# A nanobody against the RNase P protein

A proline at the end of a β-strand lay beneath four nanobody side chains at once. It belonged to the target, the protein component of bacterial ribonuclease P, the enzyme that trims precursor tRNAs.

Target sequence: MARLTFRNEERIRKRADFQRISRVGAKIQTPHFRVTICPNGLSHSRLGVTVGKKIGSAVQRNRVKRLVREFFRLNKDALPGSSDLLVMAREGAGSLNFWQVSEELKGLFRGR

Starting nanobody: QVQLQESGGGLVQAGGSLRLSCAASGSIFRILWMGWYRQAPGKLRELVAAILGNGYTTYADSVKGRFTISRDNAKNTVYLQMNSLKAEDTAVYYCNAAVQSGRRLLEYWGQGTQVTVSS

Predicted starting complex, target first:
């Protein structure tokens, strides 16, 4: 049960952390997101979400943030190790539903 | 597609040192990071140290100042120098690599090497 929550310590909030992860992390683009990931040495993974004003209205931007956070809540145990994950929305992200967001982001982590 | 070959584990007295090695081979497009995890009996596997392609390193708090990760890019090999070893460092140590293949992140693991620290 606790594994499927999104706790405060799982949020990347400090500007310095965003800047460091953006500078040093591995970067992968999907059609509607830029994803940056690096190992963090913590007991848990963390998420930061950036949705710029060009993506849409405040309602649309908050919705994109909510959908990405929901993806993380459900899939954080599938990330490599304990990782810091930055997700930046790209053009068109404001029109996606949860299924579309989830399938796009899960595709990064399907190994075998 | 990627094989990880570990070496360097063993039995050592508390306060002593060991150096682990892990060589990556096979067909790889880009190694995003390599590192070490460890697992003690009854505990979850935990990150010990990692080194990213750009040279950035990260360490678990429990090993900072005692362990050093480094790499030889020409050989796709990482090393973990473990100094001032303690009994609580006893675990199976696994080499790990995260690799980008196309748009996918793939994770590879070594077979594990036992490190035992006696008091």
């Amino acid at each position: 049960m606790a594994r499927l929550t999104f706790r405060n310590e799982e949020r990347i909030r400090k500007r310095a952390d965003f800047q460091r992860i953006s500078r040093v992390g591995a970067k992968i683009q999907t059609p509607h997101f830029r994803v940056t990931i690096c190992p963090n040495g913590l007991s848990h993974s963390r998420l930061g979400v950036t949705v710029g004003k060009k993506i849409g209205s405040a309602v649309q931007r908050n919705r994109v943030k909510r959908l990405v956070r929901e993806f993380f809540r459900l899939n954080k145990d599938a990330l490599p190790g304990s990782s810091d994950l930055l997700v930046m929305a790209r053009e068109g992200a404001g029109s996606l539903n949860f299924w579309q967001v989830s399938e796009e982001l899960k595709g990064l982590f399907r190994g075998r | 597609q990627v094989q990880l070959q570990e070496s360097g584990g063993g039995l050592v007295q508390a306060g002593g040192s060991l150096r682990l090695s892990c060589a990556a081979s096979g067909s790889i497009f880009r190694i995003l990071w390599m590192g070490w995890y460890r697992q003690a009996p009854g505990k979850l596997r935990e990150l010990v140290a990692a080194i990213l392609g750009n040279g950035y390193t990260t360490y678990a708090d429990s090993v900072k100042g005692r362990f050093t990760i480094s790499r030889d890019n020409a050989k796709n090999t990482v090393y973990l120098q473990m100094n001032s070893l303690k009994a609580e460092d006893t675990a199976v140590y696994y080499c790990n690599a995260a690799v980008q293949s196309g748009r996918r992140l793939l994770e590879y693991w070594g077979q594990g090497t036992q490190v035992t620290v006696s008091s």

All structures and binding outcomes here are computer predictions, not measurements. Numbering runs sequentially along each chain rather than following an antibody scheme.

That proline, the target's P39, met the binder's W33, A50, L52 and T58. Nearby, the binder's CDR3 loop placed L105 against the target's I28, I37 and F109. Every substitution below was made in the nanobody, and each mutant was compared with the reference, the best design up to that point.

## The rim and the strand face

The L32K+E107Q mutant was predicted to bind better, and became the reference. K32, in CDR1, kept the contact with the target's A26, and Q107, in CDR3, stayed on the target's P80. Both substitutions made the binder more positive, an unexpected fit for such a basic target, and the contacts did not explain the gain.

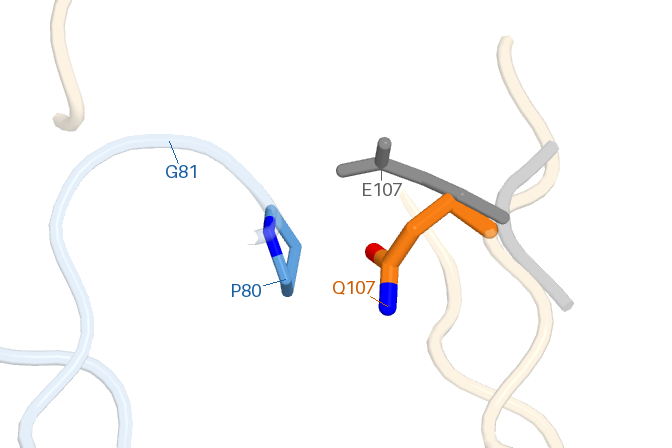
E107Q beside the target's P80 and G81, with the old side chain gray, the new one orange and target residues blue. The close-ups each come from a single predicted structure, whose polar contacts are dashed; some don't hold up in repeat predictions, and the text doesn't count them.

With L52V+L105W included, the binder was expected to underperform the reference. The tryptophan reached further than leucine, adding the target's A26 and F109, while the shorter valine in CDR2 kept the target's P39 but lost V24. Either substitution could have been responsible.

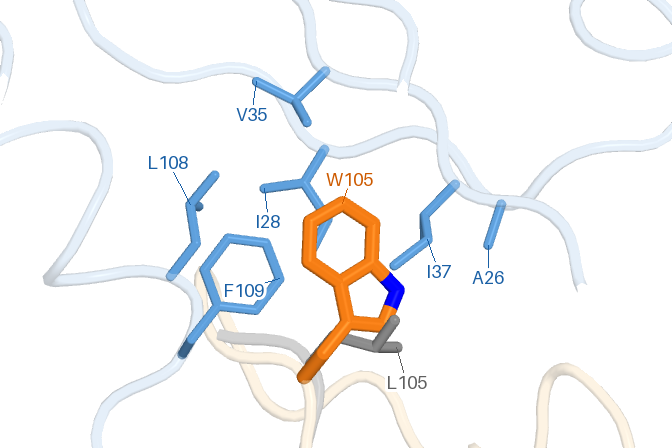
L105W among the target's A26, I28, I37 and F109.

N54W+R103N was predicted to be neutral for binding. Position 54, in CDR2, went from grazing the target's R23 and V24 to no lasting contact, and position 103, in CDR3, left the target's P31. Neither original side chain seemed essential.

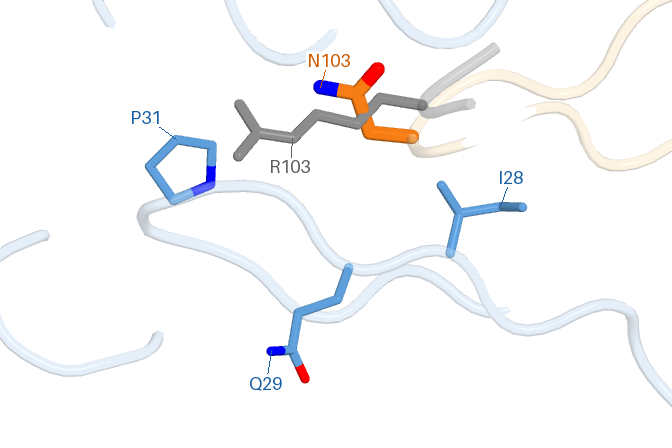
R103N near the target's I28, Q29 and P31.

One would have expected L52E+G53S+L105I to bind far more weakly. The mutant could not be placed on the target with confidence. Glutamate put a charge where leucine had covered the target's V24 and P39, a plausible liability, though the three substitutions could not be separated.

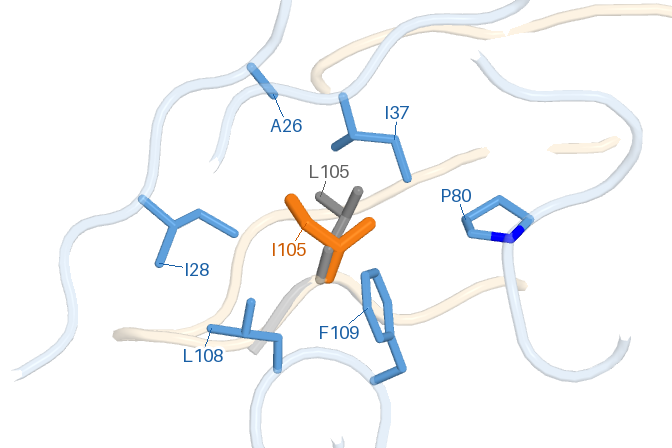
L105I with the target's I28, I37, L108 and F109.

Carrying Q100A+L105K, the binder was severely impaired in predicted binding. Again no reliable pose emerged. Both original CDR3 residues had rested on the target's I28, so shortening one and charging the other probably left this nonpolar patch without a suitable partner.

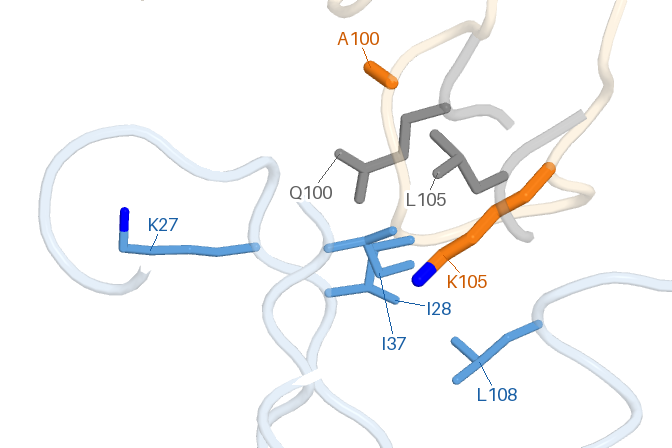
Q100A+L105K laid onto the reference pose, by the target's K27, I28 and I37.

## CDR3 and its neighbors

Edited by R103I+L105I, the binder was modelled to bind much less strongly. Position 103 lost the target's P31, while I105 kept the target's I28 and a backbone hydrogen bond to L108 but no longer reached I37. Losing P31 had been tolerated earlier, which cast suspicion on isoleucine, whose early branch may fit this spot poorly.

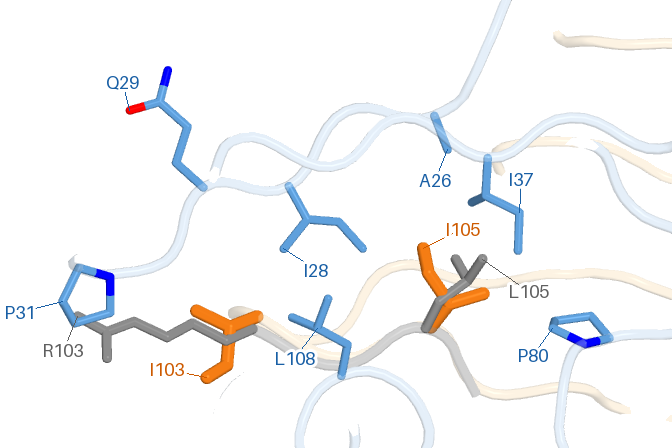
R103I+L105I with the target's I28, P31 and I37.

The R103W+R104Y mutant bound better in the predictions and became the reference. W103 spread over the target's T30, P31 and E104, where arginine had met only P31. Y104 gave up a hydrogen bond to the target's R110 backbone and settled on G107. Flat rings stack well on proline and glycine, so either could have helped.

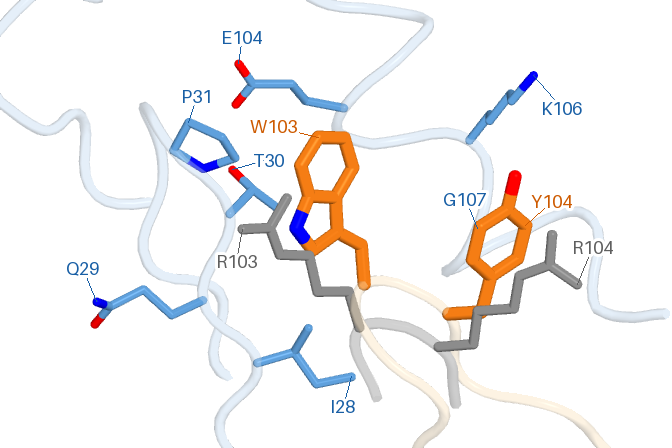
R103W+R104Y by the target's T30, P31, E104 and G107.

With Y56M+G102T+L106Y, the binder was expected to fall far behind the reference. In CDR2, Y56 had hydrogen-bonded to the target's R20 and covered V24 and C38, whereas methionine only brushed V24. Position 102 stayed marginal and Y106 gained the target's R110, leaving the lost ring as the likeliest cause.

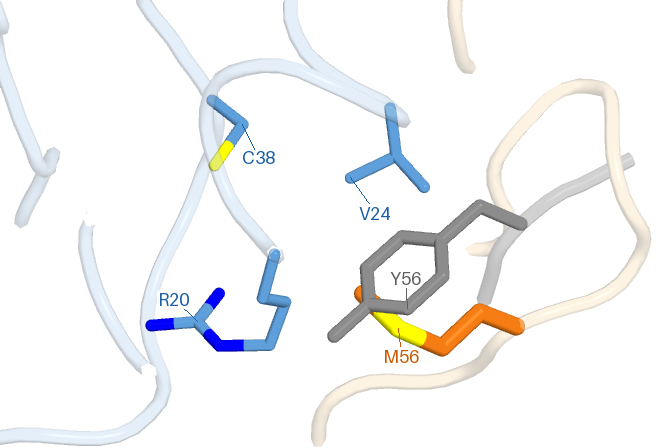
Y56M near the target's R20, V24 and C38.

A98V+Y104R+L105W was predicted to benefit binding, and all three were carried forward. V98, at the base of CDR3, reached the target's P80, which alanine had not. The restored R104 left the target's G107 and hydrogen-bonded to the R112 backbone.

W105 kept leucine's contacts with the target's I28, I37 and L108 and added A26, K27, V35 and F109, as a broad ring might in a wide hydrophobic pocket. Since it had also appeared in a weaker mutant, its value may have depended on its neighbors.

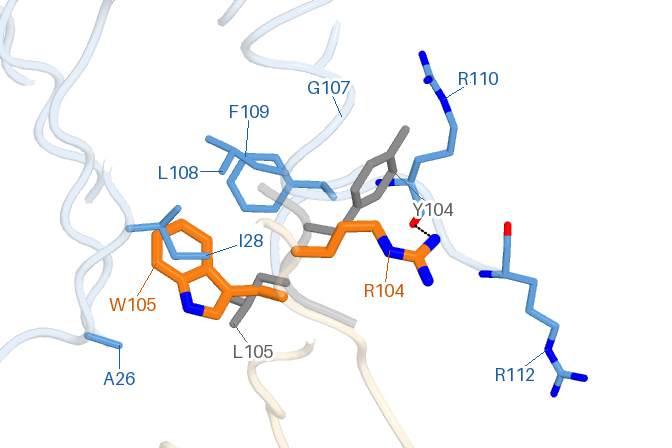
Y104R+L105W with the target's A26, I28, L108, F109 and R112.

## Around P80 and the target's tail

One would have expected Y59H+V98G+R104T to bind much more weakly than this reference. Glycine lost the target's P80, and threonine traded the hydrogen bond to the target's R112 for contact with R110. Position 59, in CDR2, hardly met the target either way, so the two CDR3 losses were the more plausible causes.

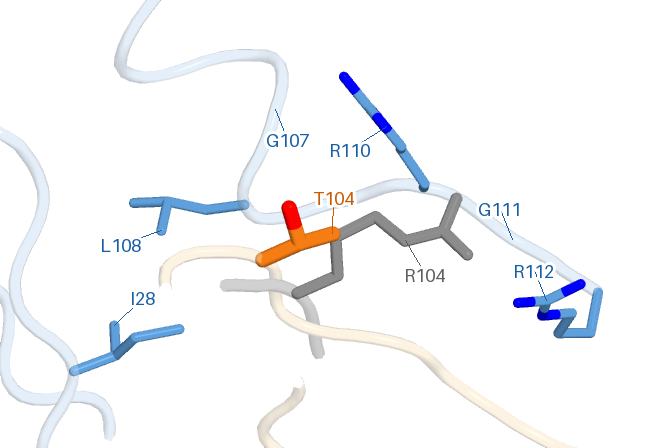
R104T beside the target's R110, G111 and R112.

Carrying Y56H+Y59L+V98A, the binder was greatly impaired in modelled binding. H56 still touched the target's V24, and position 59 remained peripheral. Alanine, however, fell short of the target's P80, and the binder's W33 lost that proline too, suggesting that valine helped fill this corner.

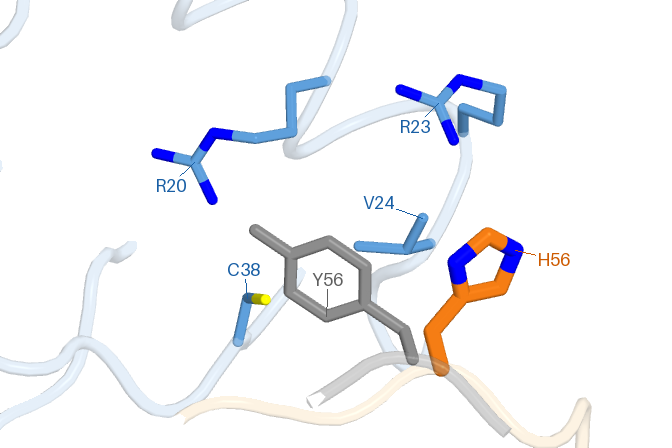
Y56H near the target's R20, V24 and C38.

Edited by W103N+W105I, the binder was predicted to bind far less strongly. N103 no longer rested on the target's I28 and P31. I105 kept the target's I28, F109 and the backbone bond to L108 but gave up A26, K27, V35 and I37. The smaller side chains apparently left too much surface uncovered.

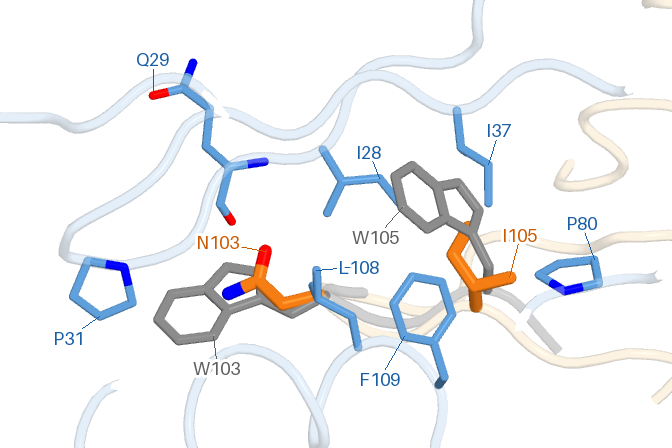
W103N+W105I with the target's I28, P31, I37 and F109.

The T58L+R104D mutant bound far worse in the predictions. In CDR2, L58 kept the target's P39 but lost N40. D104 formed a salt bridge with the target's R110 in place of the backbone bond to R112, and two other hydrogen bonds, from the binder's Y37 and N54, disappeared. The new charge pair evidently did not compensate.

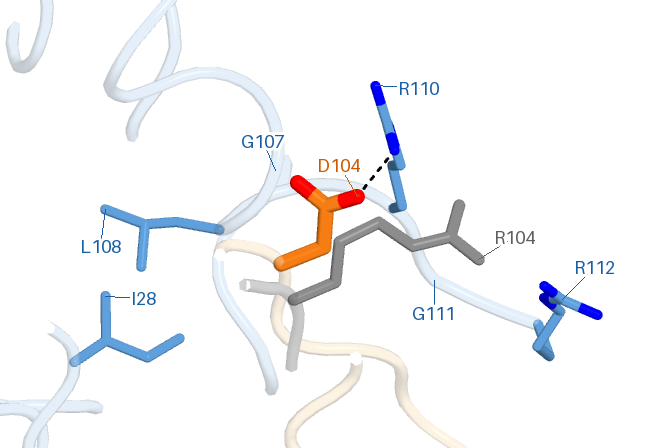
R104D by the target's G107, R110 and R112.

With T58S+R104K, the binder was expected to underperform the reference. S58 gained hydrogen bonds to the target's backbone from P39 to G41, but lysine lost the target's R112 and made only glancing contacts. This hinted that arginine's reach and hydrogen-bonding head mattered beyond its charge.

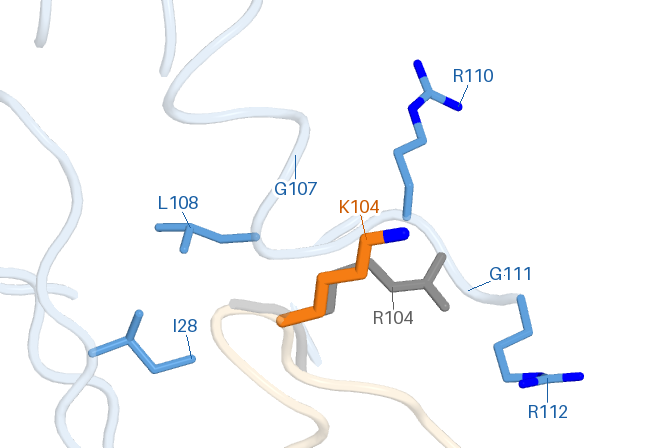
R104K near the target's G107, L108, R110 and R112.

## Around P39 and I28

A50V+Q100F was predicted to be highly detrimental. V50, in CDR2, stayed on the target's P39, and F100 added the target's L108 to I28. Meanwhile the binder's W103 lost the target's I28 and W105 lost A26, so the added bulk may have displaced useful neighbors.

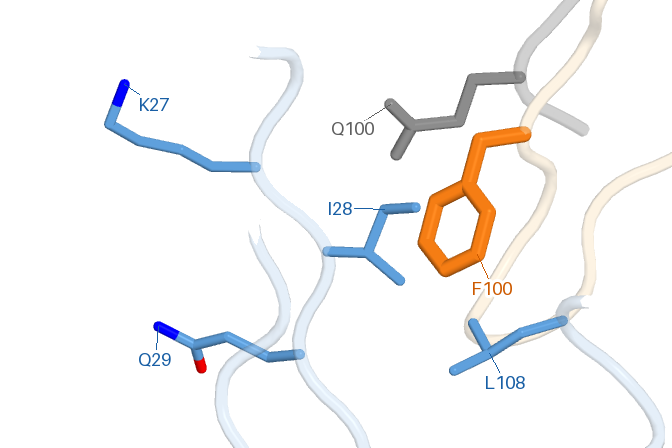
Q100F with the target's K27, I28, Q29 and L108.

One would have expected T58V+W103I+W105I to bind more weakly. Valine, shaped like threonine, preserved contact with the target's P39 and N40. I103 lost the target's P31, and I105 again missed A26, K27, V35 and I37. Hydrophobicity alone seemed unable to replace the two rings.

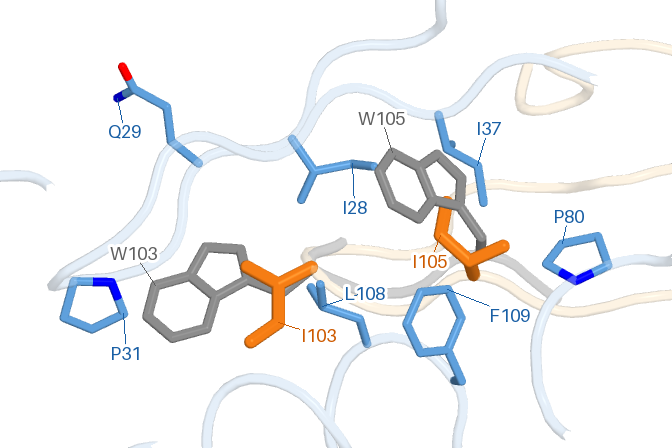
W103I+W105I among the target's I28, P31, I37 and F109.

Carrying Y56F+Y59L+L106Q, the binder was essentially unchanged in predicted binding, and the reference stood. F56 held the target's V24, so the tyrosine hydroxyl appeared dispensable. L59 stayed peripheral, and Q106 exchanged contact with the target's G111 for a hydrogen bond to the R112 backbone.

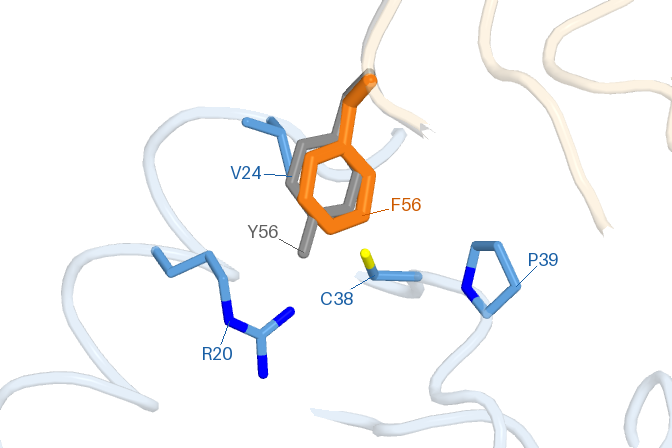
Y56F by the target's R20, V24, C38 and P39.

Edited by A50T+N54H+G102R, the binder was modelled to bind about as strongly, again leaving the reference in place. T50 remained on the target's P39, H54 lost a hydrogen bond to the target's V24 backbone, and R102 only skimmed the target's I28. Tolerance of threonine suggested that Q100F, more than A50V, had caused the earlier drop.

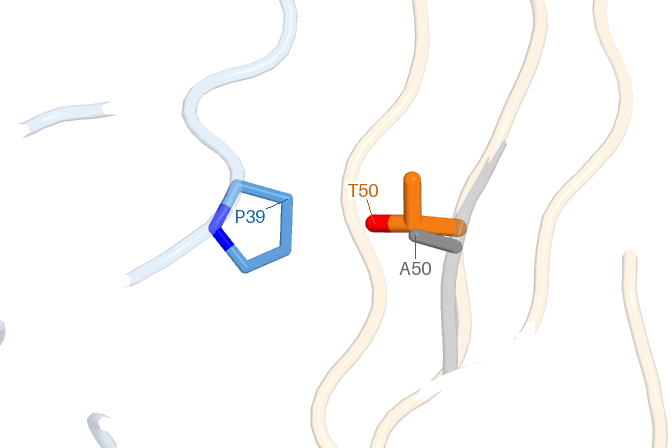
A50T against the target's P39.

The L52W+W105H mutant was predicted to bind far worse, and no dependable pose was found. Tryptophan may have crowded the target's P39, while the smaller, more polar histidine was probably a poor match for the pocket lined by the target's I28, I37 and F109.

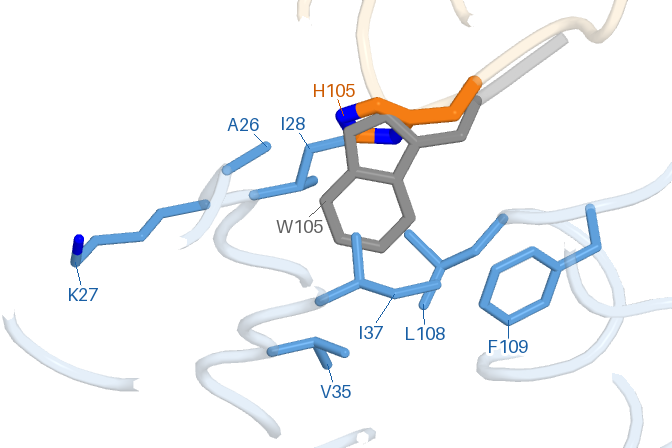
W105H laid onto the reference pose, among the target's I28, V35, I37 and F109.

## The whole interface

The best design carried L32K+A98V+R103W+L105W+E107Q, with position 104 back to its original arginine. It was predicted to bind far better than the starting nanobody, through a confidently modelled interface.

Final nanobody: QVQLQESGGGLVQAGGSLRLSCAASGSIFRIKWMGWYRQAPGKLRELVAAILGNGYTTYADSVKGRFTISRDNAKNTVYLQMNSLKAEDTAVYYCNAVVQSGWRWLQYWGQGTQVTVSS

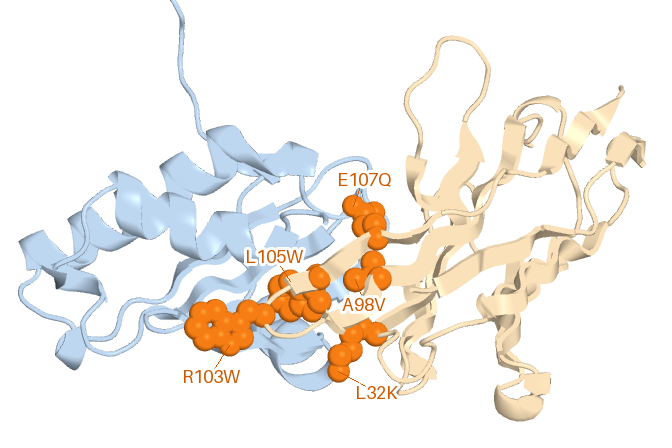
The final complex, with the target pale blue, the binder pale orange and side chains that differ from the start as orange spheres.

Because substitutions always came in groups, the lessons are inferences. The predictions favor broad nonpolar coverage of the target's I28, I37 and F109 by tryptophan at binder position 105, with a second tryptophan at 103 across the target's I28 and P31. They favor valine at 98 against the target's P80 and, in this final setting, arginine at 104 reaching the target's R112 backbone.

Around the target's P39, the predictions favor keeping the binder's W33, L52 and T58, with a compact residue at 50. Tyrosine or phenylalanine suits binder position 56, over the target's V24. The binder's K32 and Q107 belong to the favored set for less clear reasons, while its positions 54, 59, 102 and 106 appear more forgiving.

The predictions argue against isoleucine, lysine or histidine at binder position 105, replacing L52, shrinking 98 or putting a bulky ring at 100. They also discourage treating a new salt bridge or hydrogen bond as a gain when it comes at the cost of existing contacts.